# Minibinder variants against ribosomal protein uL5

The target is large ribosomal subunit protein uL5 from Rickettsia bellii.

Target sequence: MLRFKELYQKEIISNLQKEFSYKNKHEIPAIEKIVINMGVGEAIADSKVIDKAVNDLTLISGQKPFVTSARKSIATFKLRDGMKIGCKVTLRKDRMYDFLERLVIVALPRVKEFRGFSYKSFDGKGNFTFGLKEQIVFPEINYDKIDSIRGMDITIVTSAKTDKEGKSLLSGFNLPFYN

Starting binder sequence: SVIEEAIKKVEKARKEAKDKKAARKAVAKLVNEFMEENSSEDAFETLEELFKRNPEDAEEFNRAFMKWRAQQ

Co-folded model of the target and the binder:
Amino acid sequence: MLRFKELYQKEIISNLQKEFSYKNKHEIPAIEKIVINMGVGEAIADSKVIDKAVNDLTLISGQKPFVTSARKSIATFKLRDGMKIGCKVTLRKDRMYDFLERLVIVALPRVKEFRGFSYKSFDGKGNFTFGLKEQIVFPEINYDKIDSIRGMDITIVTSAKTDKEGKSLLSGFNLPFYN
Amino acid sequence: SVIEEAIKKVEKARKEAKDKKAARKAVAKLVNEFMEENSSEDAFETLEELFKRNPEDAEEFNRAFMKWRAQQ
């Protein structure tokens, strides 16, 4: 069921220890969380569009996201009057590994002209961030039932201290990188 | 079908390989030959079906397909 979790525990940890000569187990890089953000833009302040984005992200992640807002008002504030601009979900533990497996094995192959990730996609703070332009690359999304094509930003937060360690960790999960 | 034939070839190549390196090389050759005669849509369908049946076979097919695409 959670094949990537077992892959990390049984193979990736050992390979990282051999490659980087870690002495303590807490030094070994791990994926801490995956954050998925779907923006719909400020020009589309329609609750029906936001509900559709929430539904799409729920299907993709297996977890209900929360709605994000771009506006704030101090003088007069209605709880439902904020401008809703997207939705966001944070995946940890088992849901994180399940999503990662589907992303790598099924979704990424469908990305148009995708040739692999650049080493530059690491932000130097343990985050690896990339965008997908079409939610339809995920098998959970039925092209005939969506209202529109929308993209997302995916951030993989790791405990790695360097880009080399981060790349080795993610390569162990078969994320493709340029050489 | 093209998809079923590809699935059986991947299964056979991984089963008959003496180690992971040999299996990876065999599947890479298989995918190169597959893509000479078939579309990317055929590859996506093969990958999705492999994932339902044996995620390890799907993983090796995906690795080879992504490498093939990077070289195009």
């Amino acid at each position: 069921m959670l094949r990537f979790k077992e892959l990390y525990q049984k193979e990736i940890i050992s390979n990282l220890q051999k490659e980087f000569s870690y002495k303590n187990k807490h030094e070994i890089p791990a994926i801490e969380k995956i954050v998925i953000n779907m923006g719909v833009g400020e020009a589309i302040a329609d609750s029906k569009v936001i509900d559709k984005a929430v539904n799409d992200l729920t299907l993709i992640s297996g977890q209900k996201p929360f709605v994000t807002s771009a506006r704030k008002s101090i003088a007069t504030f209605k709880l439902r009057d904020g401008m809703k601009i997207g939705c966001k979900v944070t995946l940890r533990k088992d849901r994180m590994y399940d999503f990662l497996e589907r992303l790598v094995i099924v979704a990424l192959p469908r990305v148009k002209e995708f040739r692999g990730f650049s080493y530059k996609s690491f932000d130097g703070k343990g985050n690896f961030t990339f965008g997908l332009k079409e939610q339809i690359v995920f098998p959970e999304i039925n092209y005939d039932k969506i209202d529109s094509i929308r993209g997302m930003d995916i951030t993989i937060v790791t405990s790695a201290k360097t880009d080399k360690e981060g790349k080795s960790l993610l390569s162990g999960f078969n994320l493709p990188f340029y050489n | 079908s093209v998809i079923e034939e590809a699935i059986k070839k991947v299964e056979k190549a991984r089963k008959e390989a003496k180690d992971k390196k040999a299996a990876r090389k065999a599947v890479a050759k298989l995918v190169n030959e597959f893509m000479e005669e078939n579309s990317s849509e055929d590859a996506f369908e093969t990958l999705e079906e492999l994932f339902k049946r044996n995620p390890e076979d799907a993983e090796e097919f995906n690795r080879a397909f992504m490498k093939w695409r990077a070289q195009q």

Nothing here is measured; every structure and outcome is a computed prediction.

Step 1. Phe51Ala and Phe65Tyr change the binder together. Phe51, in helix 3, lies against target Glu101, Arg102, Ile105 and Val106, while Phe65, in helix 4, rests on target Pro109. The short version: predicted binding is worse, so the starting design stays. The variant cannot be placed reliably on the target. Losing the broad surface of the Phe51 ring is a plausible cause, but the two mutations are not separated.

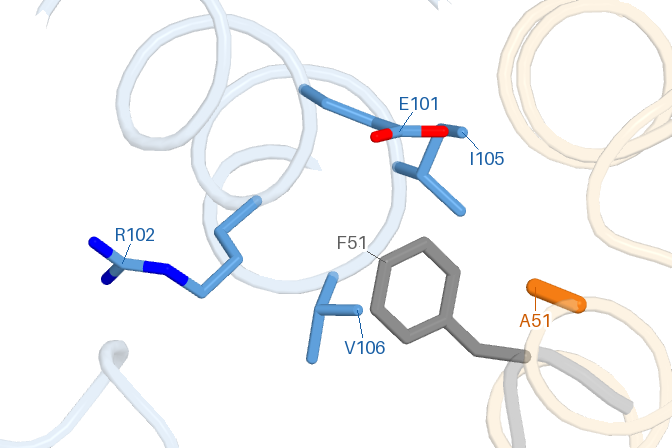
Phe51Ala overlaid on the earlier pose, with the old side chain gray, the new one orange, and target Glu101, Arg102, Ile105 and Val106 blue. The close-ups each come from a single predicted structure, whose polar contacts are dashed; the discussion ignores those that don't recur across predictions.

Step 2. Arg69Phe replaces a helix 4 arginine that touches target Pro109 and hydrogen bonds to the target backbone at Pro109 and Val111. Predicted affinity is diminished relative to the starting design, and the mutation is dropped. No dependable bound arrangement emerges. A phenyl ring cannot donate hydrogen bonds to backbone carbonyls as arginine does, which may explain the loss.

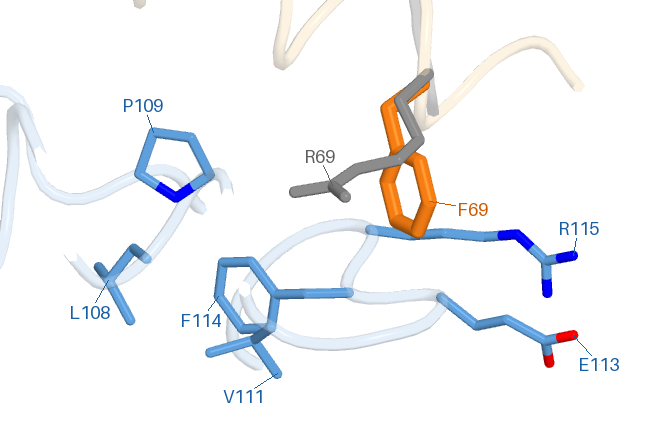
Arg69Phe overlaid on the earlier pose, near target Pro109, Val111, Phe114 and Arg115.

Step 3. Pro55Trp puts a large aromatic side chain into helix 4, where the proline contacts target Arg3. In predicted binding, the advantage goes to the starting design, which is kept. The variant's position on the target is uncertain. The rigid indole may be too bulky for the space beside the target's N-terminal residues.

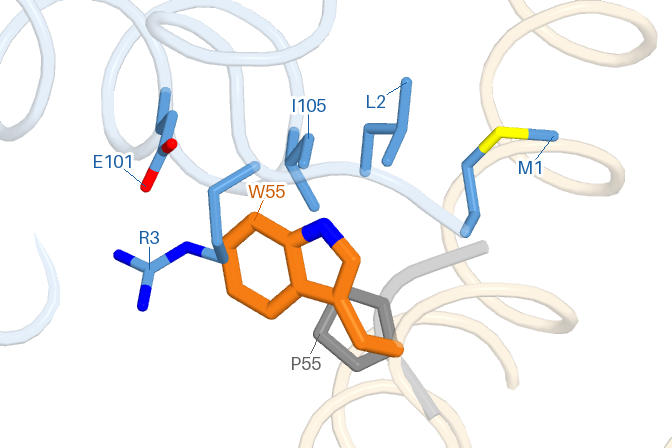
Pro55Trp with target Met1, Leu2, Arg3, Glu101 and Ile105.

Step 4. Leu47Tyr alters a helix 3 leucine that sits against target Ile105 and Pro109. The affinity prediction points down, and Leu47 stays. No trustworthy contacts can be assigned to the variant. Tyrosine is longer than leucine and ends in a hydroxyl, so it may fit this nonpolar patch poorly.

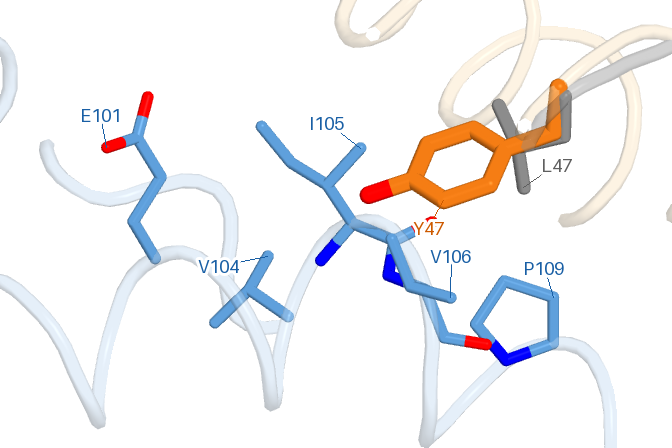
Leu47Tyr overlaid on the earlier pose, near target Ile105, Val106 and Pro109.

Step 5. Pro55Leu exchanges the helix 4 proline beside target Arg3 for a branched aliphatic residue. In short, predicted binding is better, and this becomes the best design so far. Leu55 keeps the contact with target Arg3 and also reaches target Ile105. Leucine probably adds nonpolar contact in a space that tryptophan overfills. Removing proline is evidently not enough, since Pro55Trp does that too.

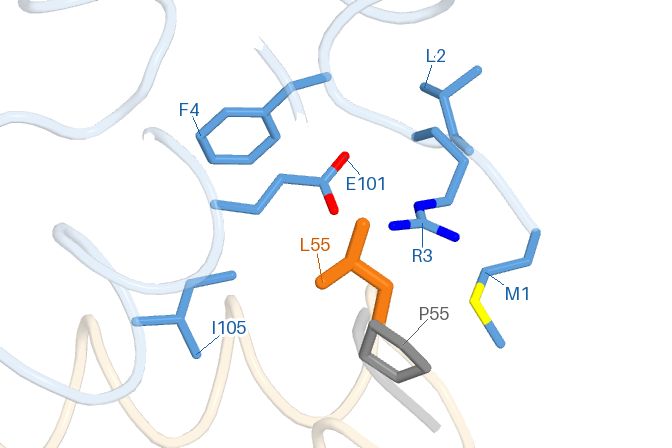
Pro55Leu with target Leu2, Arg3, Phe4, Glu101 and Ile105.

Step 6. Arg53Ile, made on the Leu55 design, changes a helix 3 residue that has no lasting contact with the target. Predicted affinity is greatly diminished, and the mutation is discarded. The variant has no well-defined binding mode, and the contacts do not explain why. An effect on the binder's own fold is possible, as beta-branched isoleucine suits a helix less well than arginine.

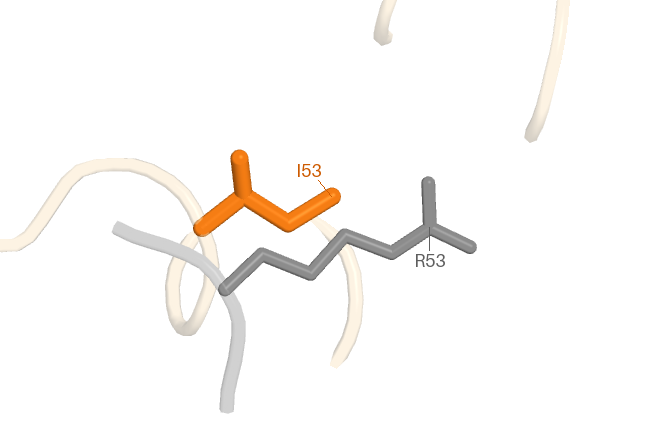
Arg53Ile overlaid on the earlier pose, with no target residue close enough to draw.

Step 7. Glu48Gln and Glu59Asp come as a pair. Glu48, in helix 3, forms a salt bridge with target Arg110. Glu59, in helix 4, pairs with target Arg3 in the starting design but lies against target Phe4 and Ile105 in the Leu55 design. The best design so far holds a large advantage in predicted binding and is kept. The variant's placement is unreliable. Glutamine lacks the charge for a salt bridge and aspartate has a shorter reach, so either or both could be responsible.

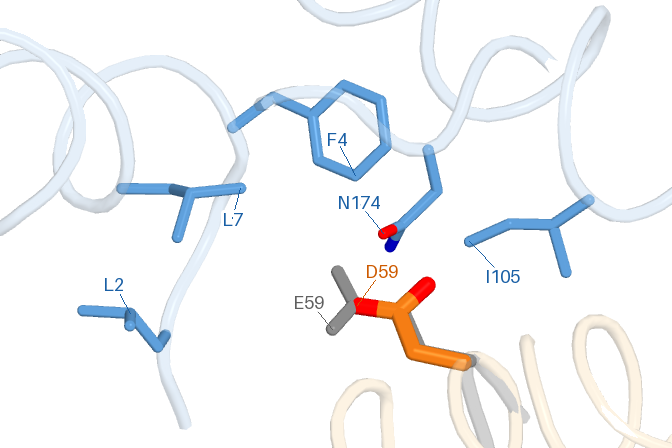
Glu59Asp overlaid on the earlier pose, near target Phe4, Leu7, Ile105 and Asn174.

Step 8. Phe65Trp enlarges the helix 4 ring that rests on target Pro109. Predicted affinity is sharply down, so Phe65 stays. The modelled complex is too uncertain to show what tryptophan touches. Aromatic faces generally sit well on proline rings, but this site may lack room for the larger indole.

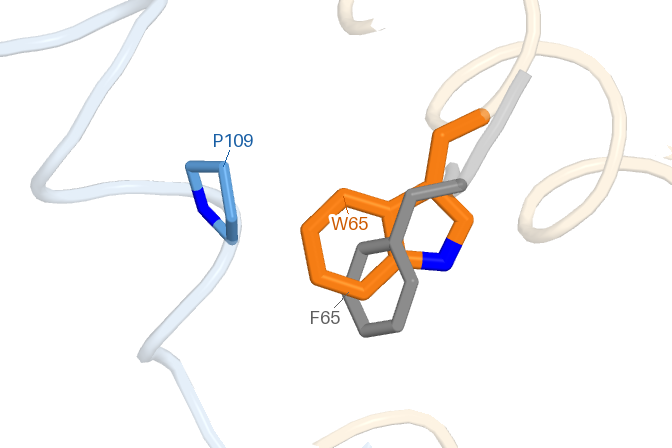
Phe65Trp beside target Pro109.

Step 9. Asp42Ala and Glu59Met remove acidic side chains. Asp42, in helix 3, makes no consistent target contact, while Glu59 lies against target Phe4 and Ile105. The short version: predicted binding is far better, and both mutations join Leu55 in the best design so far. Ala42 also lacks a steady partner. Met59 contacts target Phe4, Leu7, Ile105 and Asn174, and its backbone hydrogen bonds to Asn174. Elsewhere, binder Glu48 gains contact with target Val106, binder Asn62 hydrogen bonds to target Asn174, and binder Met66 reaches target Pro176. Methionine plausibly suits this largely nonpolar patch better than a carboxylate, although alanine could also help by stabilizing helix 3. Neither mutation is tested alone.

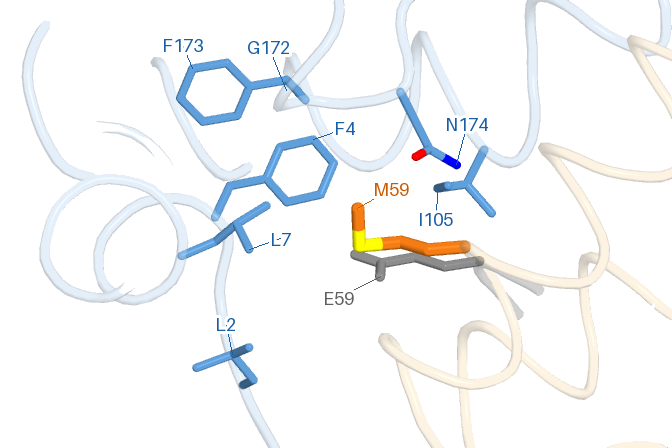
Glu59Met with target Phe4, Leu7, Ile105, Phe173 and Asn174.

Step 10. Asn62Val and Phe65Tyr both fall in helix 4. Asn62 touches target Ile105 and hydrogen bonds to target Asn174 and the backbone of target Val104 and Ile105; Phe65 covers target Pro109. The predicted advantage in binding lies with the best design so far, and neither mutation is kept. Val62 touches target Ile105 and Pro109 without the hydrogen bonds, and Tyr65 stays on Pro109. Binder Leu55 and Ala58 pick up contact with target Ile105, while binder Met59 loses target Leu7. The missing hydrogen bonds are a likely cost, though the tyrosine may contribute.

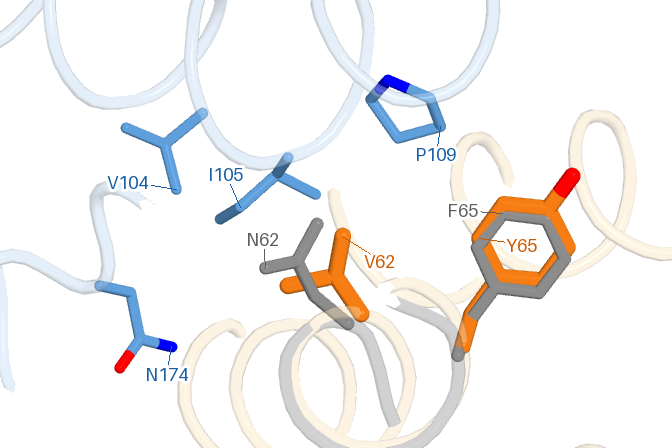
Asn62Val and Phe65Tyr with target Val104, Ile105, Pro109 and Asn174.

Step 11. Phe65Arg swaps the ring on target Pro109 for a flexible, charged side chain. The affinity prediction drops steeply, and the mutation is set aside. Arg65 still touches Pro109, but binder Asn62 loses its packing and hydrogen bond with target Ile105, along with its hydrogen bond to target Asn174. The fit of phenylalanine may help hold helix 4 where Asn62 can make those bonds.

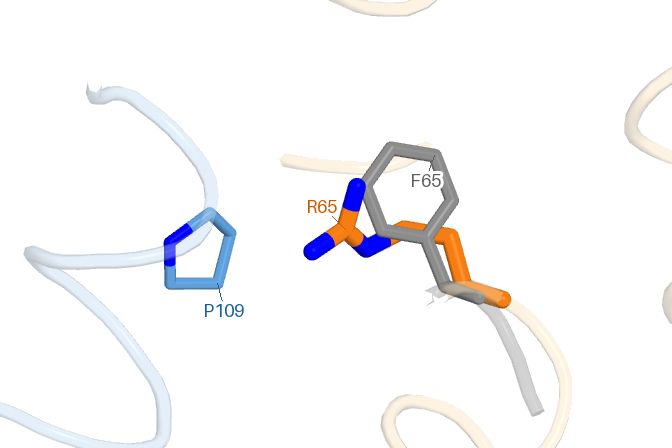
Phe65Arg beside target Pro109.

Step 12. Glu56Lys and Ala70Leu lie toward opposite ends of helix 4. Glu56 is close to the like charge of target Glu11, and Ala70 only grazes target Arg115. In brief, predicted binding is about the same, and the best design so far is unchanged. Lys56 forms a salt bridge with target Glu11, and Leu70 meets target Tyr178. These contacts may be too peripheral to add much, or their effects may offset each other.

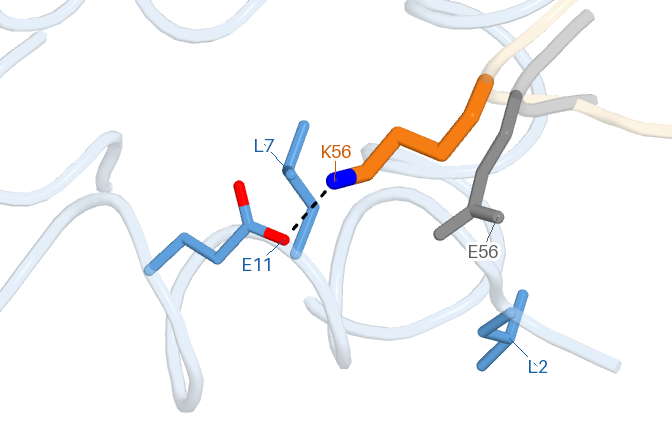
Glu56Lys with target Leu2, Leu7 and Glu11.

Step 13. Asn62Ile, on its own, replaces the amide that hydrogen bonds to target Asn174 and the backbone of target Val104 and Ile105. Predicted affinity is much diminished, and Asn62 stays. Ile62 contacts only target Pro109. Binder Leu47 gains target Ile105, and binder Phe51 gains packing and a backbone hydrogen bond with target Arg3, while binder Met59 loses target Leu7. The added contacts apparently cannot make up for the asparagine's hydrogen bonds, a reading that also fits the valine variant.

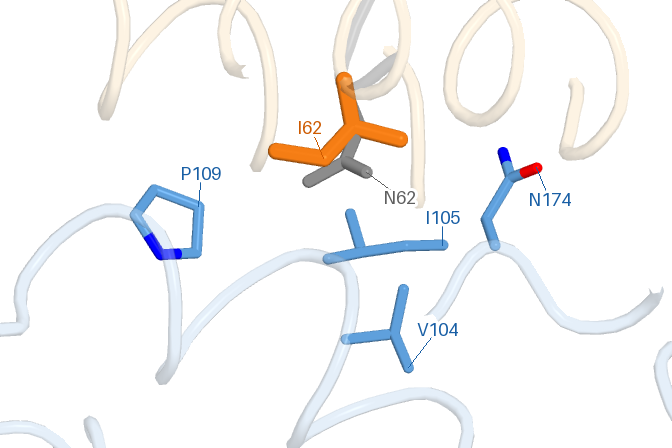
Asn62Ile with target Val104, Ile105, Pro109 and Asn174.

Step 14. Phe65Ile and Met66Arg change neighbors in helix 4. Phe65 touches target Pro109, and Met66 spans target Pro109, Phe114 and Pro176. Predicted binding strongly favors the best design so far, so both are dropped. Ile65 has no persistent target contact, and Arg66 keeps only Pro176. Binder Met59 and Asn62 lose their hydrogen bonds to target Asn174, and Met59 also leaves target Leu7, although binder Leu47 and Leu55 gain target Ile105. Removing the ring and putting a charge on a nonpolar surface could each loosen this part of the interface.

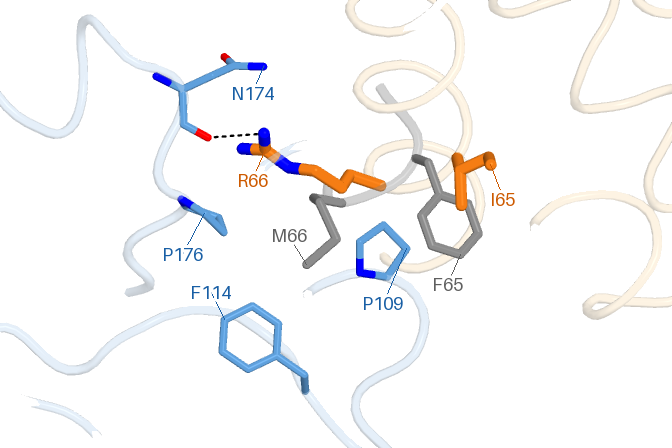
Met66Arg and Phe65Ile with target Pro109, Phe114, Asn174 and Pro176.

Step 15. Phe51Tyr adds a hydroxyl to the helix 3 ring lying against target Glu101, Arg102, Ile105 and Val106. The affinity prediction is essentially flat, and Phe51 stays. Tyr51 keeps those contacts and hydrogen bonds to target Glu101. Meanwhile, target Ile105 loses its contact with binder Met59 and its backbone hydrogen bond with binder Asn62. The shared ring probably does most of the work, and the new bond may be offset by these losses.

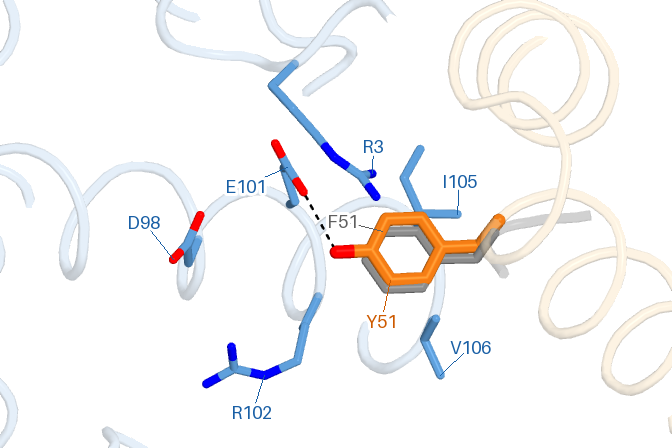
Phe51Tyr with target Glu101, Arg102, Ile105 and Val106.

Step 16. Lys20Asn and Asn62Met are made together. Lys20, in helix 2, forms a salt bridge with target Glu11, and Asn62 hydrogen bonds to target Val104, Ile105 and Asn174. Put briefly, predicted binding is far worse, and neither is carried forward. Asn20 has no regular target partner, and Met62 merely touches target Ile105. Binder Met59 loses target Leu7 and its bond to Asn174, binder Glu48 trades target Val106 for Pro139, and binder Leu55 gains target Ile105. The result fits a need for hydrogen bonding at position 62, but the lost salt bridge may matter too.

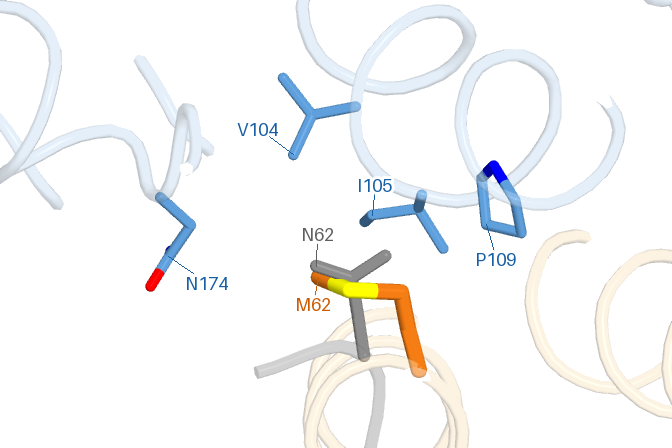
Asn62Met with target Val104, Ile105, Pro109 and Asn174.

Step 17. Glu56Lys, now alone, reverses the helix 4 charge that sits near target Glu11. Predicted affinity is retained at about the same level, and the best design so far stands. Lys56 again forms a salt bridge with Glu11. Competition from water may leave this pairing little net value. Comparison with step 12 suggests that Ala70Leu also has little effect.

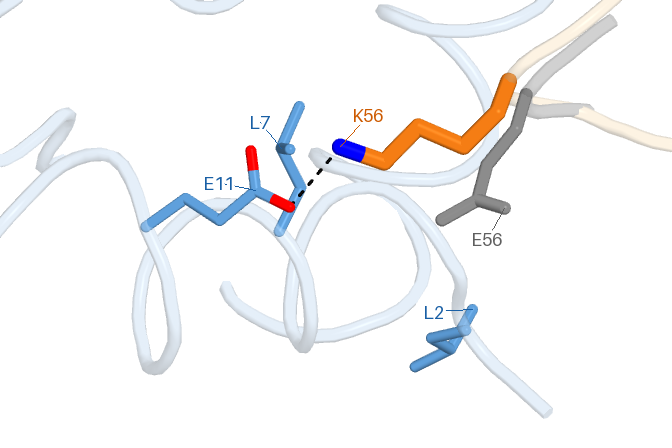
Glu56Lys beside target Leu2, Leu7 and Glu11.

The best design overall is the step 9 variant, which carries Asp42Ala, Pro55Leu and Glu59Met. Its predicted binding is far better than that of the start, and its interface is modelled with confidence.

Final binder sequence: SVIEEAIKKVEKARKEAKDKKAARKAVAKLVNEFMEENSSEAAFETLEELFKRNLEDAMEFNRAFMKWRAQQ

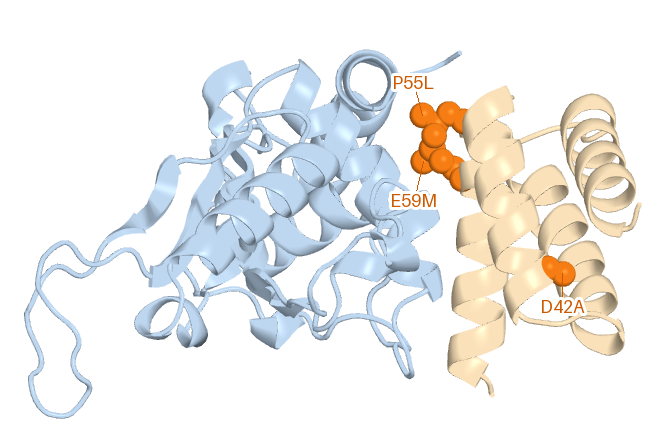
The whole final complex, with the target pale blue, the binder pale orange and the side chains that differ from the start as orange spheres.

Against this target, the predictions favor well-fitted nonpolar side chains around a core of hydrogen bonds. Binder position 55 does best with leucine, which in the final complex meets target Leu2, Arg3, Phe4 and Glu101. Methionine at 59, tested only alongside Ala42, appears to suit the patch around target Phe4, Leu7 and Ile105. Position 51 accepts phenylalanine or tyrosine against the target helix from Glu101 to Val106. Target Pro109 is covered by binder Phe44, Leu47, Phe65 and Met66, and every variant that replaces Phe65 has weaker predicted binding.

Among polar residues, the predictions favor keeping binder Asn62 and Arg69, which hydrogen bond to the target backbone. The salt bridges from binder Glu48 to target Arg110 and from binder Lys20 to target Glu11 may also matter, though each is removed only alongside another mutation. Extra polar pairings at binder positions 51 and 56 bring no clear predicted gain. The predictions argue against nonpolar replacements at 62 and 69, tyrosine at 47, tryptophan at 55, tryptophan or arginine at 65, and isoleucine at 53, even though Arg53 has no steady contact with the target.